The target is a CpsD/CapB family tyrosine-protein kinase from Fictibacillus.

Target sequence: MLNKKRKNTVNQKRNLVAFSHPHSVASEQYRTIRTNIHFLTKENRKKVFVVTSPGKGEGKSTTAANLAVSIAQHKEKVLLIDANLRDPSLHVIFKMNNEDGLSTILNGSSPTSKSVQSTEIGRLDVVTSGPLPLSSAELLSSNFLKDFLYSMYDKYDVILVDTPPVLDITDTQLIAEHSDGIILVMRRGVTKKAKVHETQSVLELSKAPILGAVVNR

Starting minibinder: MSKGFINIMIGGQAPFFQSRRAFEVLFNVVVDLVDGELPNILDYIEQYGKLTREDVEELIRALEEILETVVRSEEAKEAVRRNIEILRELLE

Computed backbone of the complex, before any changes:
């Protein structure tokens, strides 16, 4: 069973450029982002980063996934969490089960041990979104989110949280309050300046600074 | 003060800024370029202030990468070149 899951995971990760094409230009870019994250973790003791975007179509989940792979390939333990509870993608990207995940951790219906899934990429674990909750905002605003992140803190060197677009719903603000900062993903020809400014205004309420920006094609 | 970075997913270089001010200046230039606007870096330098020589040198290197990777139109390329010249004059 475990070998079958590993084989399927490896065969279905061809959308993960950092894994499938480690010498590509794109993979080099993820390694550069990883180096910048490493400076944040070492010099500023930051560990929990929210990956988000102003709107849809900027490539945030793909960026989060490939960044997680790149960090794990550099001997750091990484937890990647799908907190985009209404439109999750990490279970598709990694070809994983989504019956247990963040929503079932936060509502108490599954233990954390069933929801944290290892990958074929050593040192990278994934928590998928889990089943769609009745109210993502209520679930994310509870102390259970803070408790969960705290329980993971010492087990990983970096925790990346893939969140919904900032301007779509309030979920990202709720998650960002418990993070060390934001990595904002933008896309040339898609992202509008006015939307970035609106995003900055919304994120100011969360007390989490924008620590990085990633510009996709 | 929090340090920050900007990564452009086309080239091999991603500037990491020790200065929050230098990060904010470049962030606004990049946002202009992403939306297809023509940046004027002097506006952002006035807003965020007092860059060190090292900050200015890092901004020049970052804009040179942007020129080769992010910028599509000749108008935008010319704007980036002009911003680089402004920064070089600050070093003089």
């Amino acid at each position: 069973m475990l070998n079958k899951k590993r084989k399927n995971t490896v065969n279905q990760k061809r959308n993960l450029v950092a894994f499938s094409h480690p010498h590509s230009v794109a993979s080099e870019q993820y390694r550069t982002i990883r180096t910048n994250i490493h400076f944040l973790t070492k010099e500023n003791r930051k560990k929990v980063f929210v990956v988000t975007s102003p709107g849809k179509g900027e490539g945030k989940s793909t960026t989060a996934a490939n960044l997680a792979v790149s960090i794990a390939q550099h001997k750091e333990k990484v937890l990647l969490i799908d907190a985009n509870l209404r439109d999750p993608s990490l279970h598709v990207i990694f070809k994983m089960n989504n019956e247990d995940g963040l929503s079932t951790i936060l509502n108490g219906s599954s233990p954390t041990s069933k929801s944290v899934q290892s990958t074929e990429i050593g040192r990278l674990d994934v928590v998928t979104s889990g089943p769609l909750p009745l109210s993502s905002a209520e679930l994310l605003s509870s102390n259970f989110l803070k408790d969960f992140l705290y329980s993971m803190y010492d087990k990983y060197d970096v925790i990346l949280v893939d969140t919904p677009p900032v301007l779509d719903i309030t979920d990202t603000q709720l998650i960002a309050e418990h993070s060390d900062g934001i990595i904002l993903v933008m896309r040339r020809g898609v992202t509008k300046k006015a939307k970035v400014h609106e995003t900055q205004s919304v994120l100011e309420l969360s007390k989490a600074p924008i620590l990085g920006a990633v510009v996709n094609r | 003060m929090s340090k920050g970075f900007i990564n452009i997913m086309i080239g091999g270089q991603a500037p990491f800024f020790q200065s929050r001010r230098a990060f904010e200046v470049l962030f606004n230039v990049v946002v202009d370029l992403v939306d297809g606007e023509l940046p004027n870096i002097l506006d952002y330098i006035e807003q965020y202030g007092k860059l060190t020589r090292e900050d200015v040198e890092e901004l020049i290197r970052a804009l040179e990468e942007i020129l080769e990777t992010v910028v599509r139109s000749e108008e935008a390329k010319e704007a980036v070149r002009r911003n680089i010249e402004i920064l070089r004059e600050l070093l003089e």

However plausible, the structures and binding effects described here are predictions, not measurements.

The first mutant is S2->E, at a loop serine that grazes target K46, P209 and L211. Grafting it onto the starting design, our initial incumbent, leaves the predicted grip about unchanged, so it is not kept. The glutamate finds no steady partner, and binder K3 loses its salt bridge to target E43 at little apparent cost.

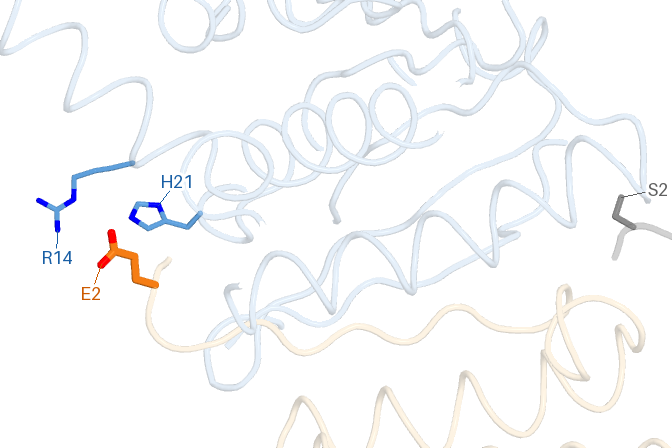
S2->E near target R14 and H21, with the old binder overlaid on the new pose (old side chain gray, new orange, target residues blue). Only one of the repeated predictions is pictured each time, with dashes for its possible hydrogen bonds; the text counts only contacts that most of the models share.

D35->E lengthens a helix 1 aspartate that lies against target K192 and K193, salt-bridging the former and hydrogen-bonding to the latter's backbone. This mutant is predicted to engage the target less strongly than the incumbent. Glutamate keeps the packing and hydrogen bond but loses the salt bridge, probably because its extra methylene misplaces the charge.

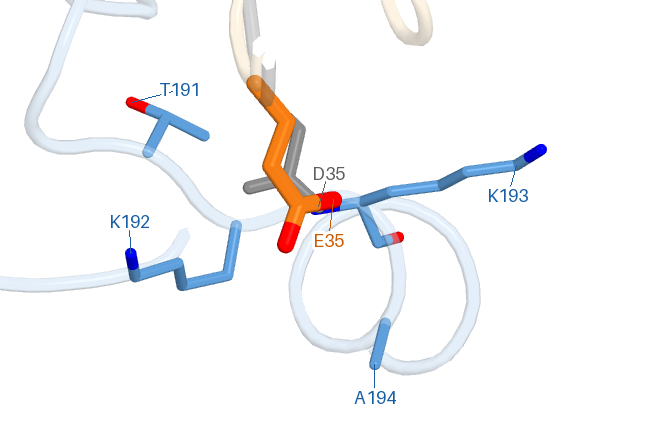
D35->E with target T191, K192, K193 and A194.

V34->E puts a charge on helix 1 where valine rests against target V215. With it in place, the modelled binder falls far short of the incumbent. No reliable pose emerges, so the new contacts are unknown, but burying a carboxylate against a nonpolar surface is likely costly.

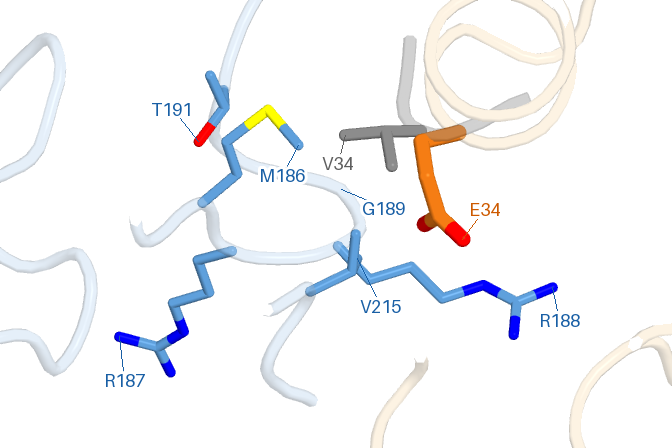
V34->E with target M186, R188, T191 and V215.

V30->Q replaces a helix 1 valine that only brushes target M186 and V215. The mutation greatly loosens the predicted grip, and the binder cannot be placed with confidence. Such light contact hardly explains the loss; perhaps valine helps seat the helix in a space too greasy or tight for glutamine.

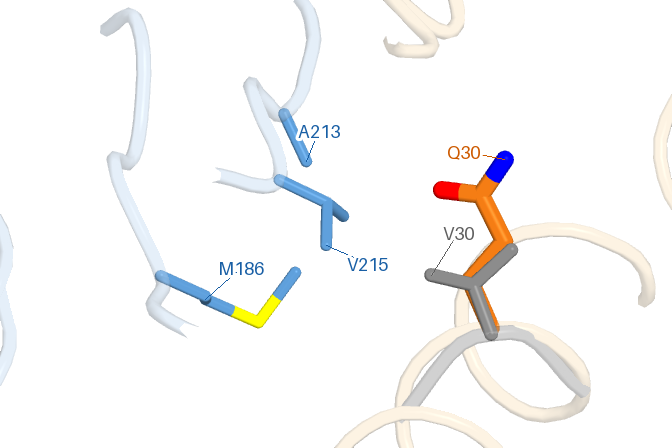
V30->Q with target M186, A213 and V215.

D35->N neutralizes the aspartate that meets target K192 and K193. This mutant is expected to bind less strongly than the incumbent. Asparagine retains only the packing against K193, and binder K3 also loses its salt bridge. Taken with the glutamate result, this suggests that both charge and reach matter here.

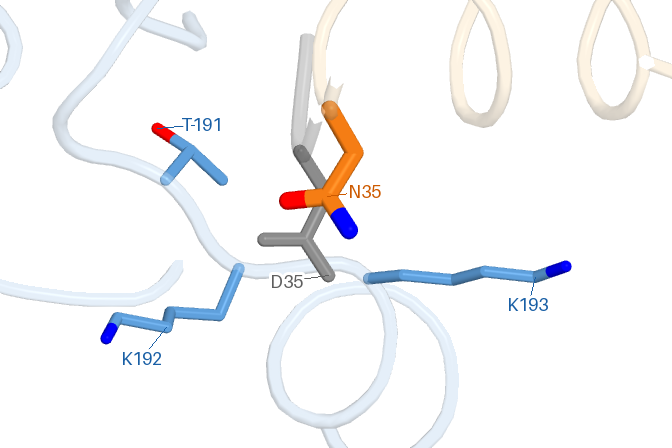
D35->N with target T191, K192 and K193.

I10->S changes a loop isoleucine that leans on target R217. With serine in place, the binder is predicted to outbind the incumbent, and takes over that role. Serine still touches R217, so the contacts do not explain the gain, though a small polar group may suit this charged neighborhood better.

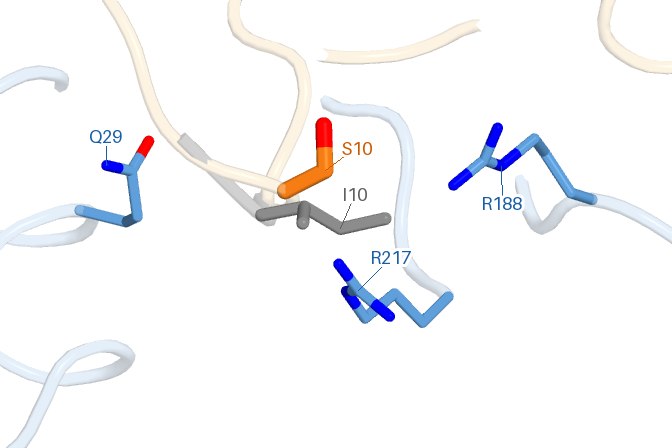
I10->S with target Q29, R188 and R217.

R20->I removes a helix 1 arginine that hydrogen-bonds to the backbone of target I210. Grafting it onto the new incumbent loosens the computed grip. Isoleucine makes no lasting contact, presumably because its side chain is shorter and cannot donate a hydrogen bond.

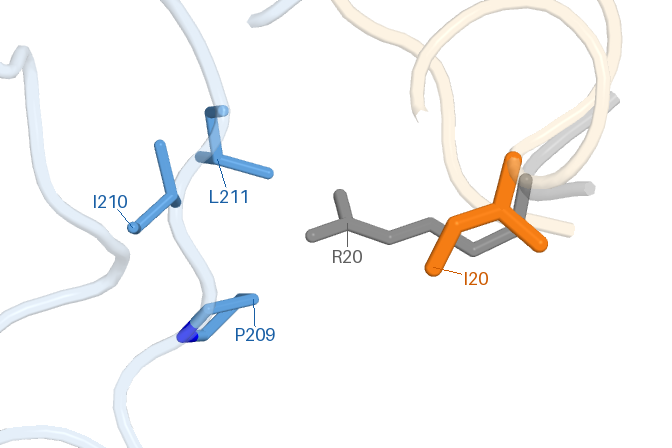
R20->I with target P209, I210 and L211.

N7->S shortens a strand 1 residue that touches target I33 and pairs, backbone to backbone, with A213 and V215. The mutant's predicted binding is about as strong as the incumbent's, and asparagine stays. Serine preserves these contacts, probably because strand pairing depends little on this side chain.

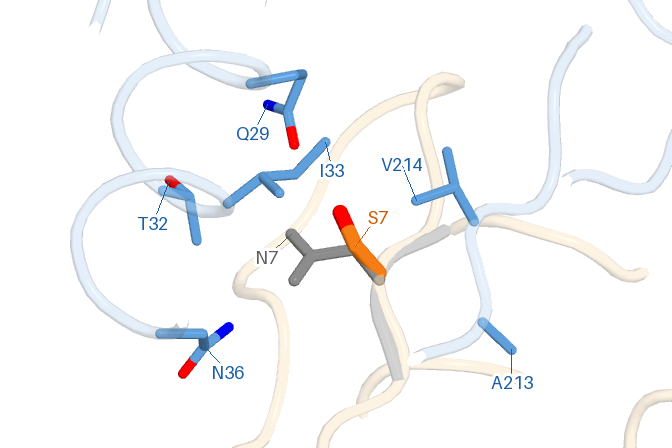
N7->S with target T32, I33, N36 and A213.

E37->I replaces a loop glutamate salt-bridged to target K193. With it in place, the modelled binder roughly matches the incumbent, which stands. Isoleucine lies against the lysine while binder Y44 gains a hydrogen bond to it, possibly offsetting the lost charge pair.

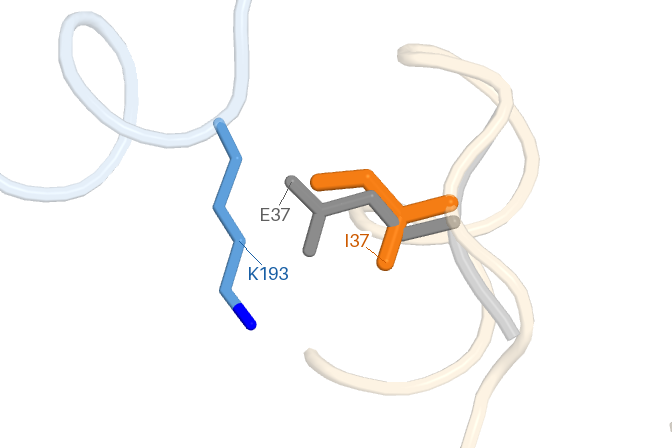
E37->I with target K193.

F17->Q alters a strand 2 phenylalanine with no regular partner on the target. The mutation leaves the predicted grip much the same and is not kept. Glutamine hydrogen-bonds to target N36 and touches F39, but binder F16 loses its hold on target N36, F39 and L40, suggesting an even trade.

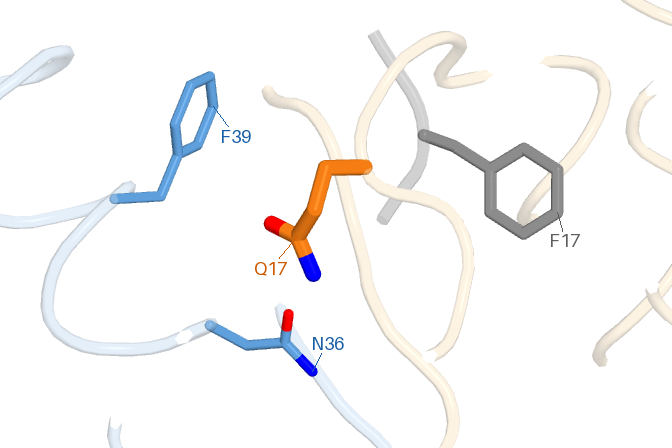
F17->Q with target N36 and F39.

I6->K introduces a charge into strand 1, where isoleucine contacts target A213. This mutant is predicted to engage the target far less strongly than the incumbent. The pose shifts, lysine meets target L40, and binder F5 comes away from target N36, I37 and L40. The likely problem is that lysine unsettles the hydrophobic packing that positions the strand.

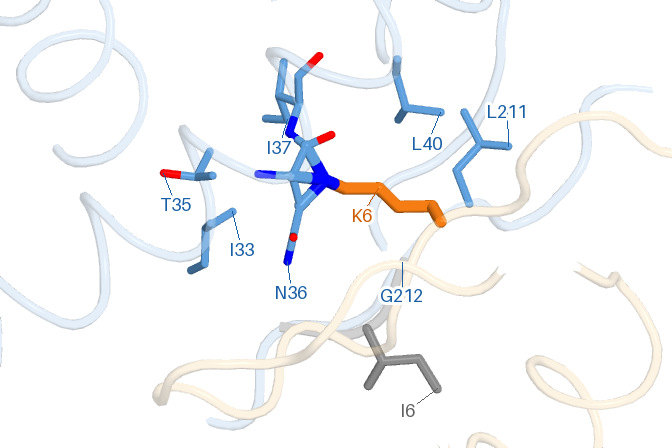
I6->K with target N36, I37, L40 and L211, the old binder overlaid on the new pose.

V31->P changes a helix 1 valine nestled among target M186, K193 and V196. With proline in place, the binder is expected to underperform the incumbent by a wide margin. Proline misses M186, and binder D35 loses its hydrogen bond to the target K193 backbone. New contacts from binder N28 to target Q200 and binder V30 to target M186 do not compensate. Lacking a backbone NH, proline probably distorts the helix.

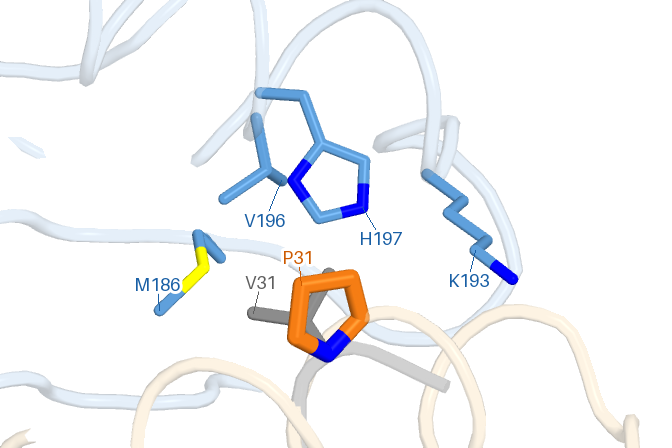
V31->P with target M186, K193, V196 and H197.

K3->R swaps a loop lysine that, in the current incumbent, only skims target L40, N44 and L211. Grafting it on leaves the computed grip about level, so lysine stays. Arginine salt-bridges target E43, a gain perhaps cancelled as binder F16 leaves target L40 and binder V70 loses its backbone hydrogen bond to target R188.

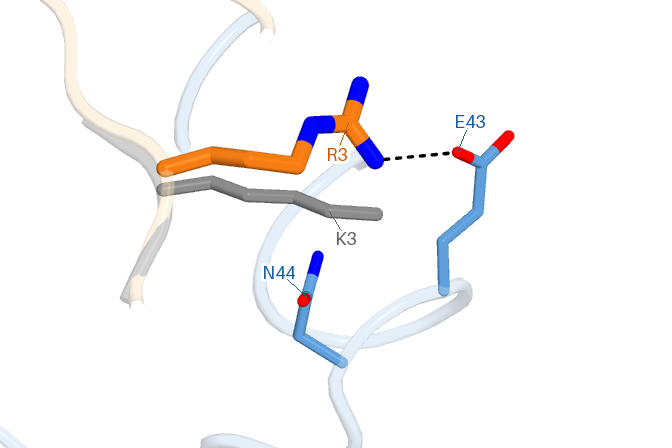
K3->R with target E43 and N44.

V56->I enlarges a helix 3 valine that has no consistent target contact. The mutant is predicted to bind about as strongly as the incumbent and is set aside. Isoleucine also stays off the interface, which probably explains the indifference.

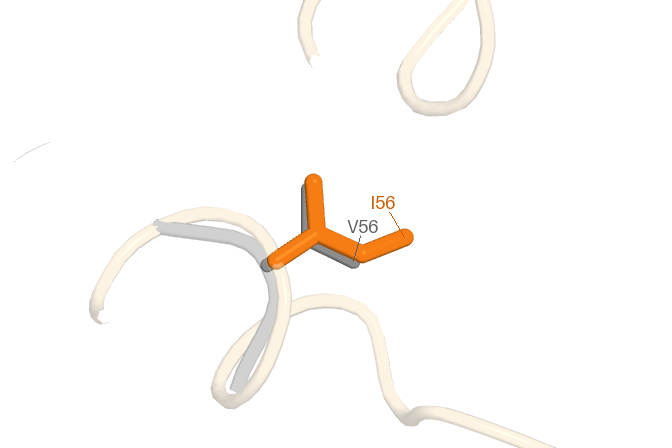
V56->I, with no target residue near enough to draw.

P15->S replaces a strand 2 proline in glancing contact with target N36. With serine in place, the modelled binder outbinds the incumbent, and the mutation is kept. The serine backbone hydrogen-bonds to N36, plausibly because removing the ring frees an NH and relaxes the strand. Binder N7 also gains a hydrogen bond to target T32 and binder M9 reaches target I33, while binder I6 loses touch with target A213.

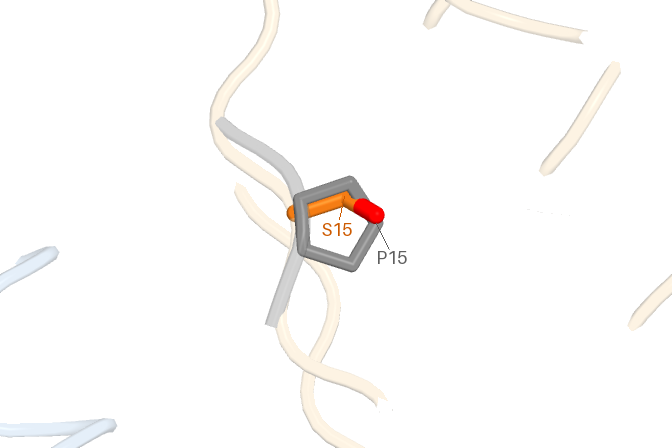
P15->S, with no target residue near enough to draw.

The best design carries I10->S/P15->S and is predicted to bind far better than the start.

Final sequence: MSKGFINIMSGGQASFFQSRRAFEVLFNVVVDLVDGELPNILDYIEQYGKLTREDVEELIRALEEILETVVRSEEAKEAVRRNIEILRELLE

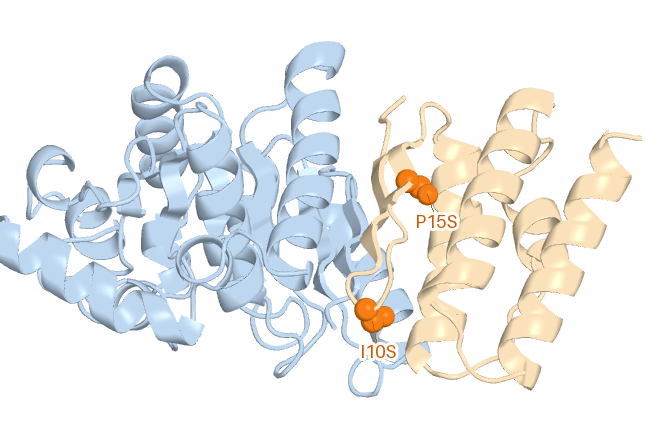
The final complex, with the target pale blue, the binder pale orange and the I10->S/P15->S side chains as orange spheres.

Against this target, the predictions favor a binder whose F5, N7 and M9 backbones pair with target L211, A213 and V215, flanked by nonpolar side chains. Binder F5 sits among target I33, I37 and L40, and binder F27 against target L184 and V196, though neither aromatic is tested by mutation. Binder positions 6, 30, 31 and 34 appear best left aliphatic: lysine, glutamine, proline and glutamate, respectively, bring large predicted losses.

Among polar residues, the predictions favor binder D35 for target K192 and K193, over a longer or neutral substitute, and binder R20 to reach the target I210 backbone. They also prefer serine at binder positions 10 and 15, which in the final model hydrogen-bond to target R188 and, through the backbone, N36. The substitutions tried at binder positions 2, 3, 7, 17, 37 and 56 make little predicted difference.